Q: What surface of the target does this nanobody cover? The target is a bacterial GIY-YIG domain-containing protein, and both chains are numbered sequentially, without an antibody scheme.

Target: MGGNINWSVYIIEASDHSYYTGITTDVERRFEQHKSGPLGAKFFNGRTPLKVIYREDGHTRSTASKREIEIKKLTRLQKKAFLASHAGD

Starting nanobody: DVQLVESGGGLVQAGGSLRLSCAASGFTFLFLAMYWGRQAPGKGREWVSGISMGSSVIAYASSVKGRFTISRDNAKNTLYLQMNNLKPEDTALYYCARGRSIFGPFEYWGQGTQVTVSS

A model of the two together, with the target as the first chain:
């Protein structure tokens, strides 16, 4: 499988301190889409995306999708611990 | 203290097999991607394989694909590398490492275990 490796997995902290996990080929463009305009995720209806607090580059679409599922299975408390484990790495 | 302790290395004939283990302590093993790397005498470190926290994303260097299998047991805080059909060019110090994603960067690694493959 020699798919393109231009996919990223990312986590955004929102204005209510909730976490949004997604995948994209362009994290900066996707963040701006979430922030304004009609192309953002429904999650941000009523929440403002504040910043990208986590990213993993170099994925294929397939590996990014699998990784997104792994991260989404974490409870909110586990996701905070996951993010803390990666802070300063 | 973060510790990564590799074991299972040794002297083996070409075509043989070894299983390496890496025992981890001092951090939450479940949340981190884990890697095997190796360093042959007089050469730089080479990434060998990486595995995501849930084992759903696994990758191998082309030089070992089809011969090596990475796995992890999160209940035992242990990372494994099954090495089959070993070749003299696989001779190296093998070390495990932890990090953010399976592709690096590598932030911490153990002392390593020596694998020597005779022809």

A: It covers a mostly helical surface, from T63 to H86, plus the strand around Y54 and the terminal D89. Binder residues F31 and M53 share a hydrophobic patch around target L74 and F82, CDR2 hydrogen-bonds to target E70, and R100 in CDR3 lies against target Y54 and H86. All structures and binding effects here, however plausible, are computed rather than measured.

Q: Is binding up, down or flat after S52Y/S56E/R100L?

A: Down, in the prediction, so the starting sequence remains the working design. Both serines hydrogen-bond to target E70, and R100 to the backbone of target D89. The variant cannot be placed reliably, and no single edit can be blamed.

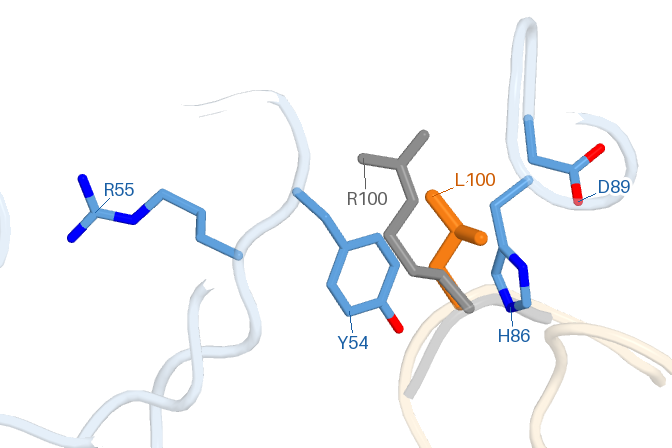
R100L, overlaid on the earlier pose, with the old side chain gray, the new one orange and target Y54, R55, H86 and D89 blue. Dashes in these pictures mark polar contacts in a single prediction; the description keeps to bonds found in a majority of the models.

Q: How does F31T alter the interaction?

A: The predicted interaction is diminished. In CDR1, F31 rests against target L74, Q78, A81 and F82. Threonine yields no dependable binding mode, probably because it is too small and polar to cover that patch.

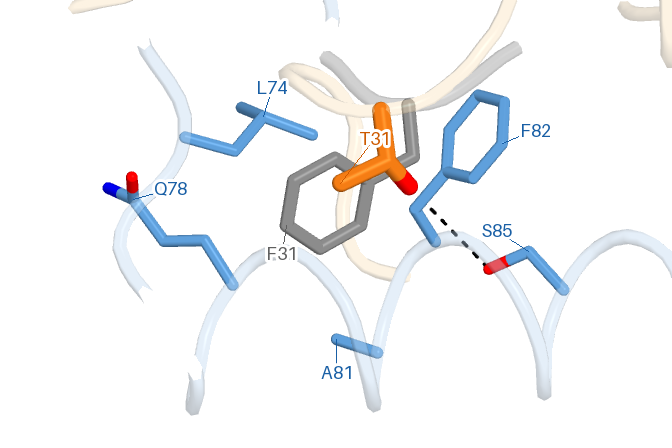
F31T beside target L74, Q78, A81, F82 and S85.

Q: What happens to affinity with L32Y?

A: Predicted affinity rises sharply, and this becomes the working design. Leucine at this CDR1 position only leans on target H86. Tyrosine keeps that contact and adds hydrogen bonds to target S85, including its backbone, so a ring with a polar tip seems to suit this helix end.

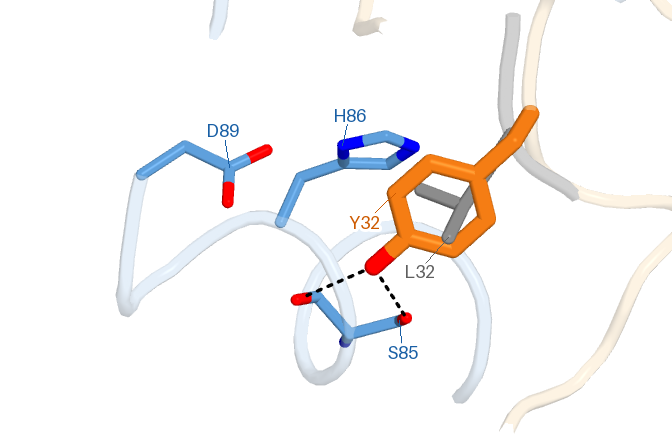
L32Y beside target S85, H86 and D89.

Q: Does R100Y help or hurt?

A: It hurts predicted binding badly. R100 now lies along target Y54, E56 and D89 and hydrogen-bonds to the backbone of R55. Tyrosine gives no trustworthy complex; a rigid, neutral ring probably suits these acidic surroundings less than a flexible, positive side chain.

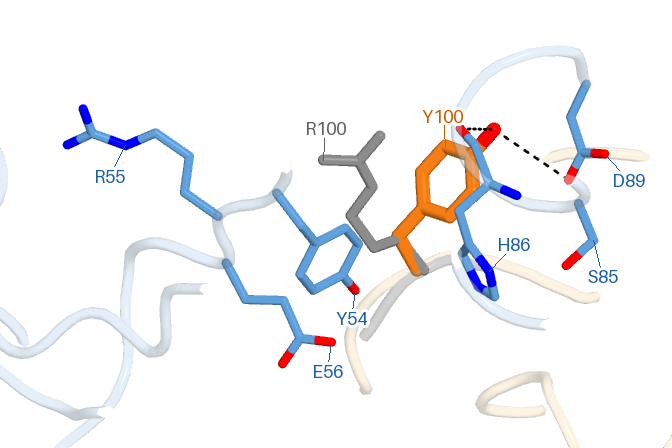
R100Y among target Y54, R55, E56, H86 and D89.

Q: Is L30R/A33S/E107K predicted to strengthen or weaken binding?

A: To strengthen it, and all three edits join the working design. In CDR1, position 30 grazes target Q78 either way, and S33 gains a faint contact with R67. In CDR3, E107K removes a negative charge near target D89. Binder R100 also gains a salt bridge to D89 and packing against H86, while F103 shifts from target G58 and H59 to T63. Relieved repulsion is a plausible cause, but no edit is isolated.

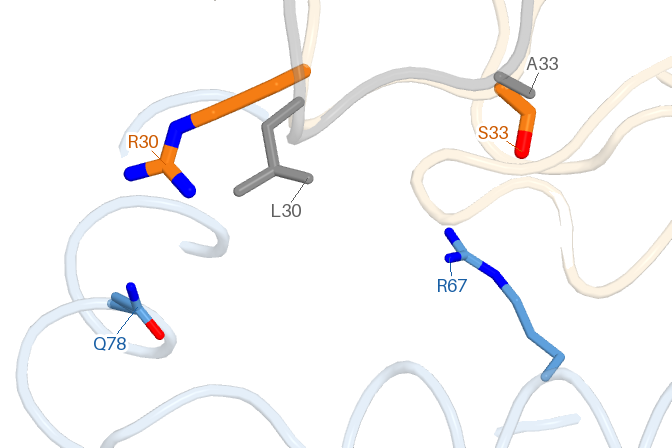
L30R and A33S with target R67 and Q78.

Q: Would R30S/G54S/F103H be a stronger or weaker candidate?

A: Neither; it is predicted to be about equivalent and is not kept. S54 in CDR2 adds a hydrogen bond and packing with target E70, while binder S55 and S56 lose their backbone bonds to it. S30 loses the glancing contact with target Q78, and H103 only skims the area where phenylalanine meets T63.

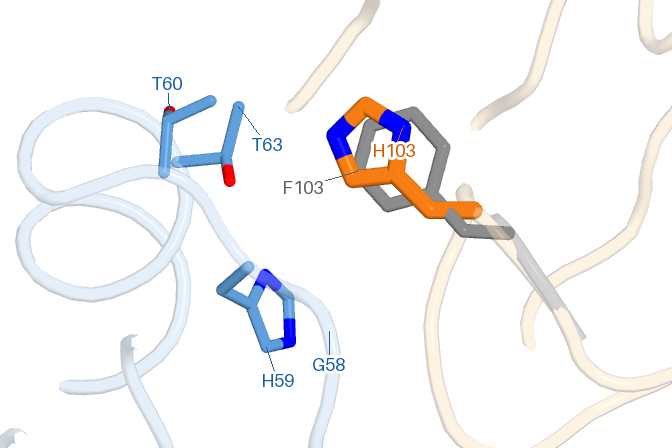
F103H near target G58, H59, T60 and T63.

Q: Up, down or flat after S56Y?

A: Flat, by prediction, so serine stays. Tyrosine keeps the backbone bond to target E70 and lies against I69, E70 and K73, but gives up serine's side-chain hydrogen bond. The gain and loss may cancel.

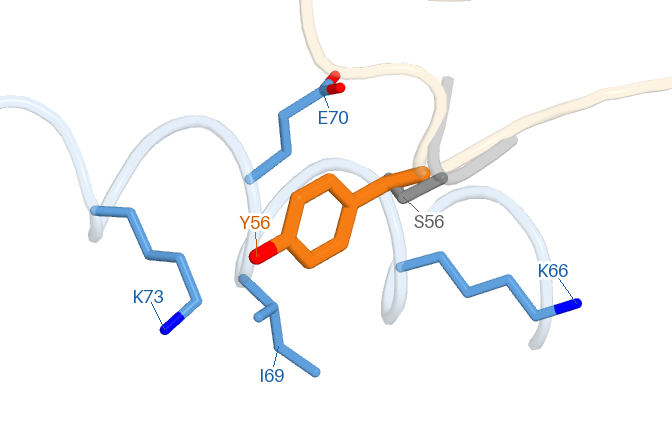
S56Y beside target K66, I69, E70 and K73.

Q: What does G54R/S56Q/R100L do to the interaction?

A: It is greatly diminished in the prediction, with no reliable placement. The edits alter two residues that bond to target E70 and remove the arginine that pairs with D89. Crowding in CDR2 and the lost salt bridge are both possible causes.

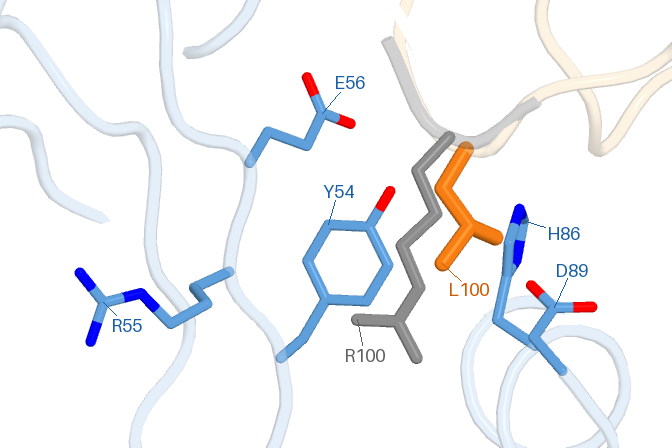
R100L, overlaid on the earlier pose, with target Y54, R55, E56, H86 and D89.

Q: What happens to affinity with F103T?

A: Computed affinity holds about steady, and the working design stands. Threonine loses the ring's contact with target T63 and merely brushes M1, while binder S56 gains packing against E70. The ring seems dispensable in this variant.

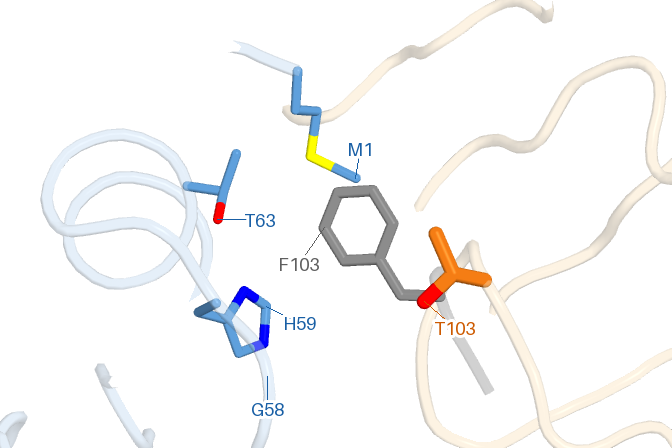
F103T with target M1, G58, H59 and T63.

Q: Does F31L/S56R/R100D help or hurt?

A: It is predicted to hurt greatly, and no convincing complex emerges. The original residues engage target A81 and F82, E70, and D89, respectively. All three areas change together, so their effects cannot be separated.

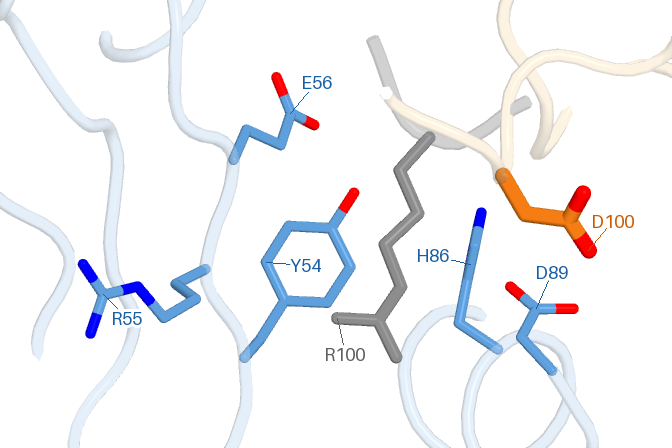
R100D, overlaid on the earlier pose, with target Y54, R55, E56, H86 and D89.

Q: Is Y32P/M53E/S56A expected to strengthen or weaken binding?

A: Expected to weaken it greatly. M53 in CDR2 nestles among target E70, I71, L74 and F82. Glutamate gains a salt bridge to R67, but keeps only the L74 packing and brings a like charge near E70. P32 loses tyrosine's hydrogen bonds to target S85 and D89, and A56 loses serine's side-chain bond to E70. Each could contribute.

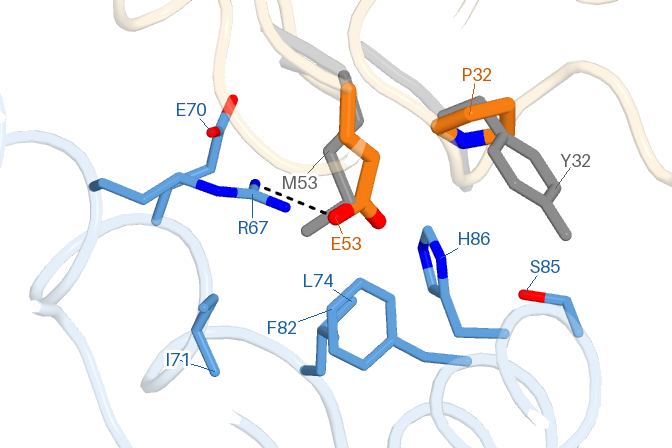
M53E and Y32P with target R67, E70, I71, L74, F82, S85 and H86.

Q: Would R100D alone be a stronger or weaker candidate?

A: Far weaker, the prediction suggests. Arginine lies against target Y54 and H86, bonds to the R55 and H86 backbones, and pairs with D89. Aspartate leaves the placement uncertain; it is probably too short for those bonds and repelled by D89.

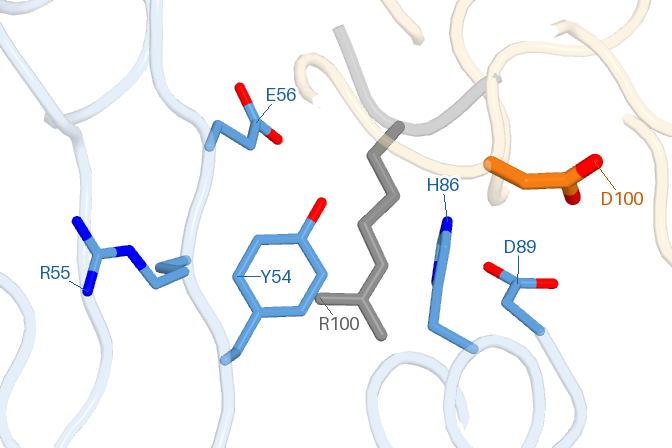
R100D alone, overlaid on the earlier pose, near target Y54, R55, E56, H86 and D89.

Q: Up, down or flat after R98Y?

A: Predicted binding is flat, and the edit is not kept. This CDR3 arginine forms a salt bridge with target D89, whereas tyrosine makes no lasting contact. The bridge seems expendable, perhaps because binder R100 also pairs with D89.

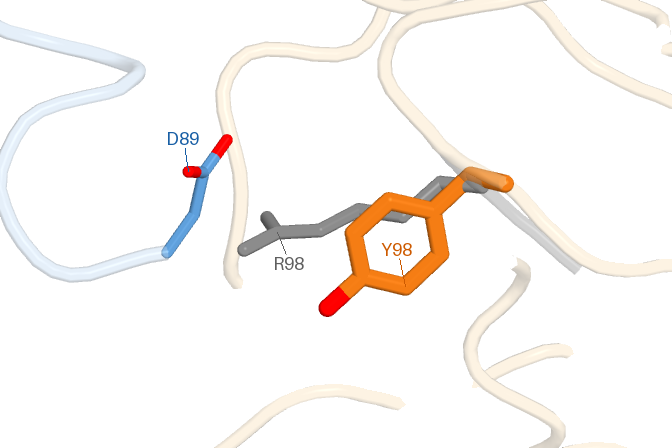
R98Y near target D89.

Q: How does R100H alter the interaction?

A: The modelled interaction is diminished. Histidine sits against target Y54 and E56 and keeps the bond to the R55 backbone, but loses the D89 salt bridge and the contacts with H86 and R67. Arginine's reach and charge both appear to matter.

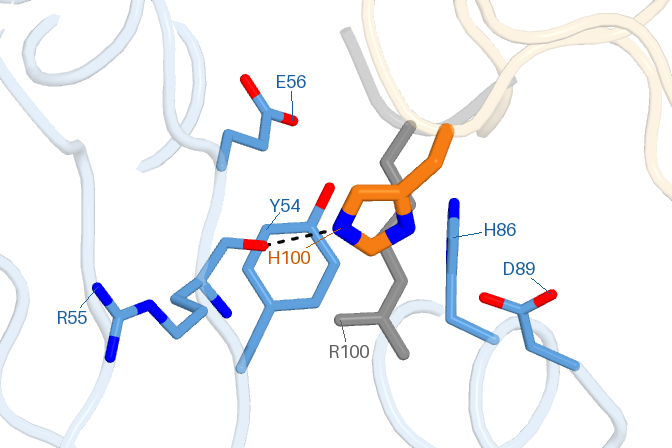
R100H among target Y54, R55, E56, H86 and D89.

Q: What happens to affinity with G54S alone?

A: Predicted affinity rises, and S54 joins the working design. Serine keeps glycine's backbone bond to target E70 and adds a side-chain hydrogen bond and packing, apparently outweighing the backbone bonds lost from binder S55 and S56. This suggests that R30S, F103H or both offset the benefit in the earlier combination.

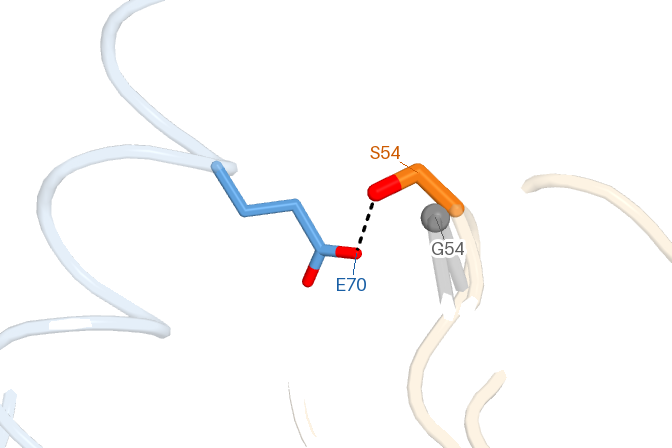
G54S beside target E70.

Q: Does F103Q help or hurt?

A: It hurts, as modelled. Phenylalanine now rests on target H59 and T63, while glutamine contacts M1 instead. Threonine also loses the ring's packing without a clear predicted cost, though in an earlier working design, so the contacts do not fully explain this.

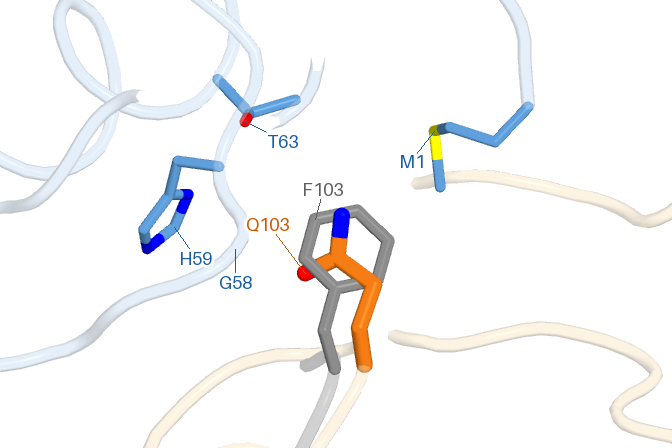
F103Q with target M1, G58, H59 and T63.

Q: Is S52D predicted to strengthen or weaken binding?

A: Predicted to weaken it severely. A hydroxyl that hydrogen-bonds to target E70 becomes a negative charge pressed against it. Repulsion probably unsettles CDR2, since binder M53, S56 and V57 also lose contacts with target I71, E70 and R67, respectively.

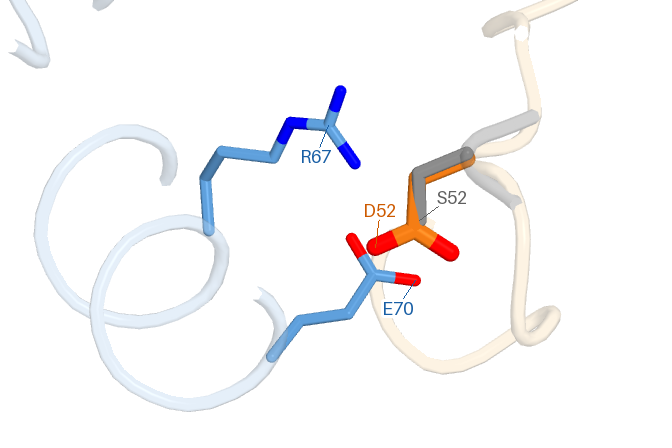
S52D beside target R67 and E70.

Q: Would V57Y be a stronger or weaker candidate?

A: Much weaker, by prediction. At this CDR2 position, both side chains lie against target T63, K66 and R67, although binder M53 loses touch with I71. The bulkier ring may displace the loop, but the contacts do not explain so large a drop.

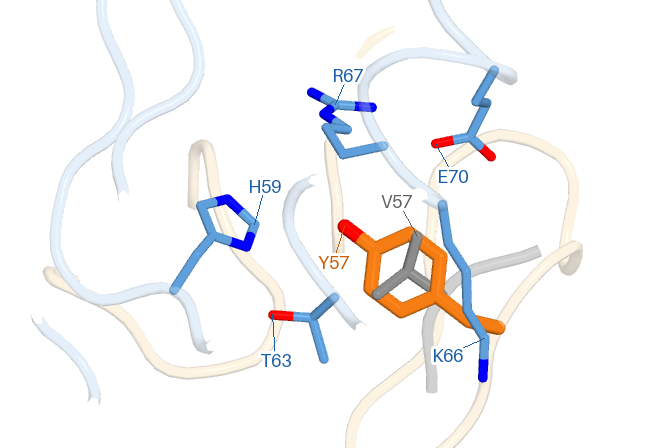
V57Y beside target H59, T63, K66, R67 and E70.

Q: Which design comes out best overall?

A: The working design carrying L30R/L32Y/A33S/G54S/E107K, which is predicted to bind far better than the start and has a confidently modelled interface.

Its sequence: DVQLVESGGGLVQAGGSLRLSCAASGFTFRFYSMYWGRQAPGKGREWVSGISMSSSVIAYASSVKGRFTISRDNAKNTLYLQMNNLKPEDTALYYCARGRSIFGPFKYWGQGTQVTVSS

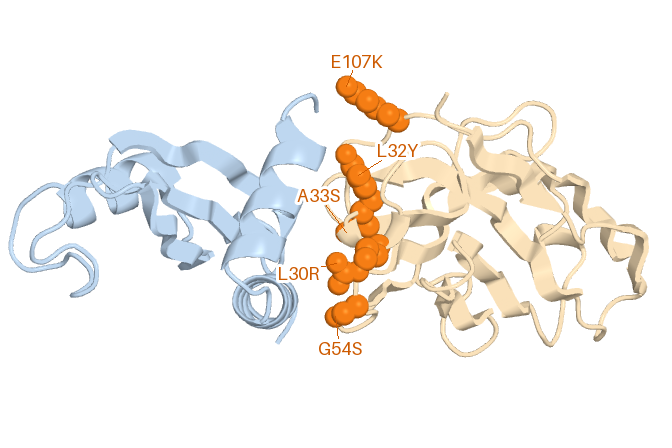
The whole final complex, with the target pale blue, the binder pale orange and side chains that differ from the start as orange spheres.

Q: What does this target want from a binder?

A: The predictions favor hydrophobic side chains, F31 and M53, on the patch around target F82, and a tyrosine at binder position 32 to meet target S85 and H86. Around target E70 they favor small hydrogen-bond donors, especially serines at binder positions 52 and 54, while 56 also tolerates tyrosine. At binder position 100 they favor arginine over every replacement tried, spanning target Y54 to D89. Binder R98 appears less important, and F103 tolerates some changes but not others.

They argue against acidic side chains near target E70 or D89, a small polar residue at binder position 31, and a bulky ring in place of V57.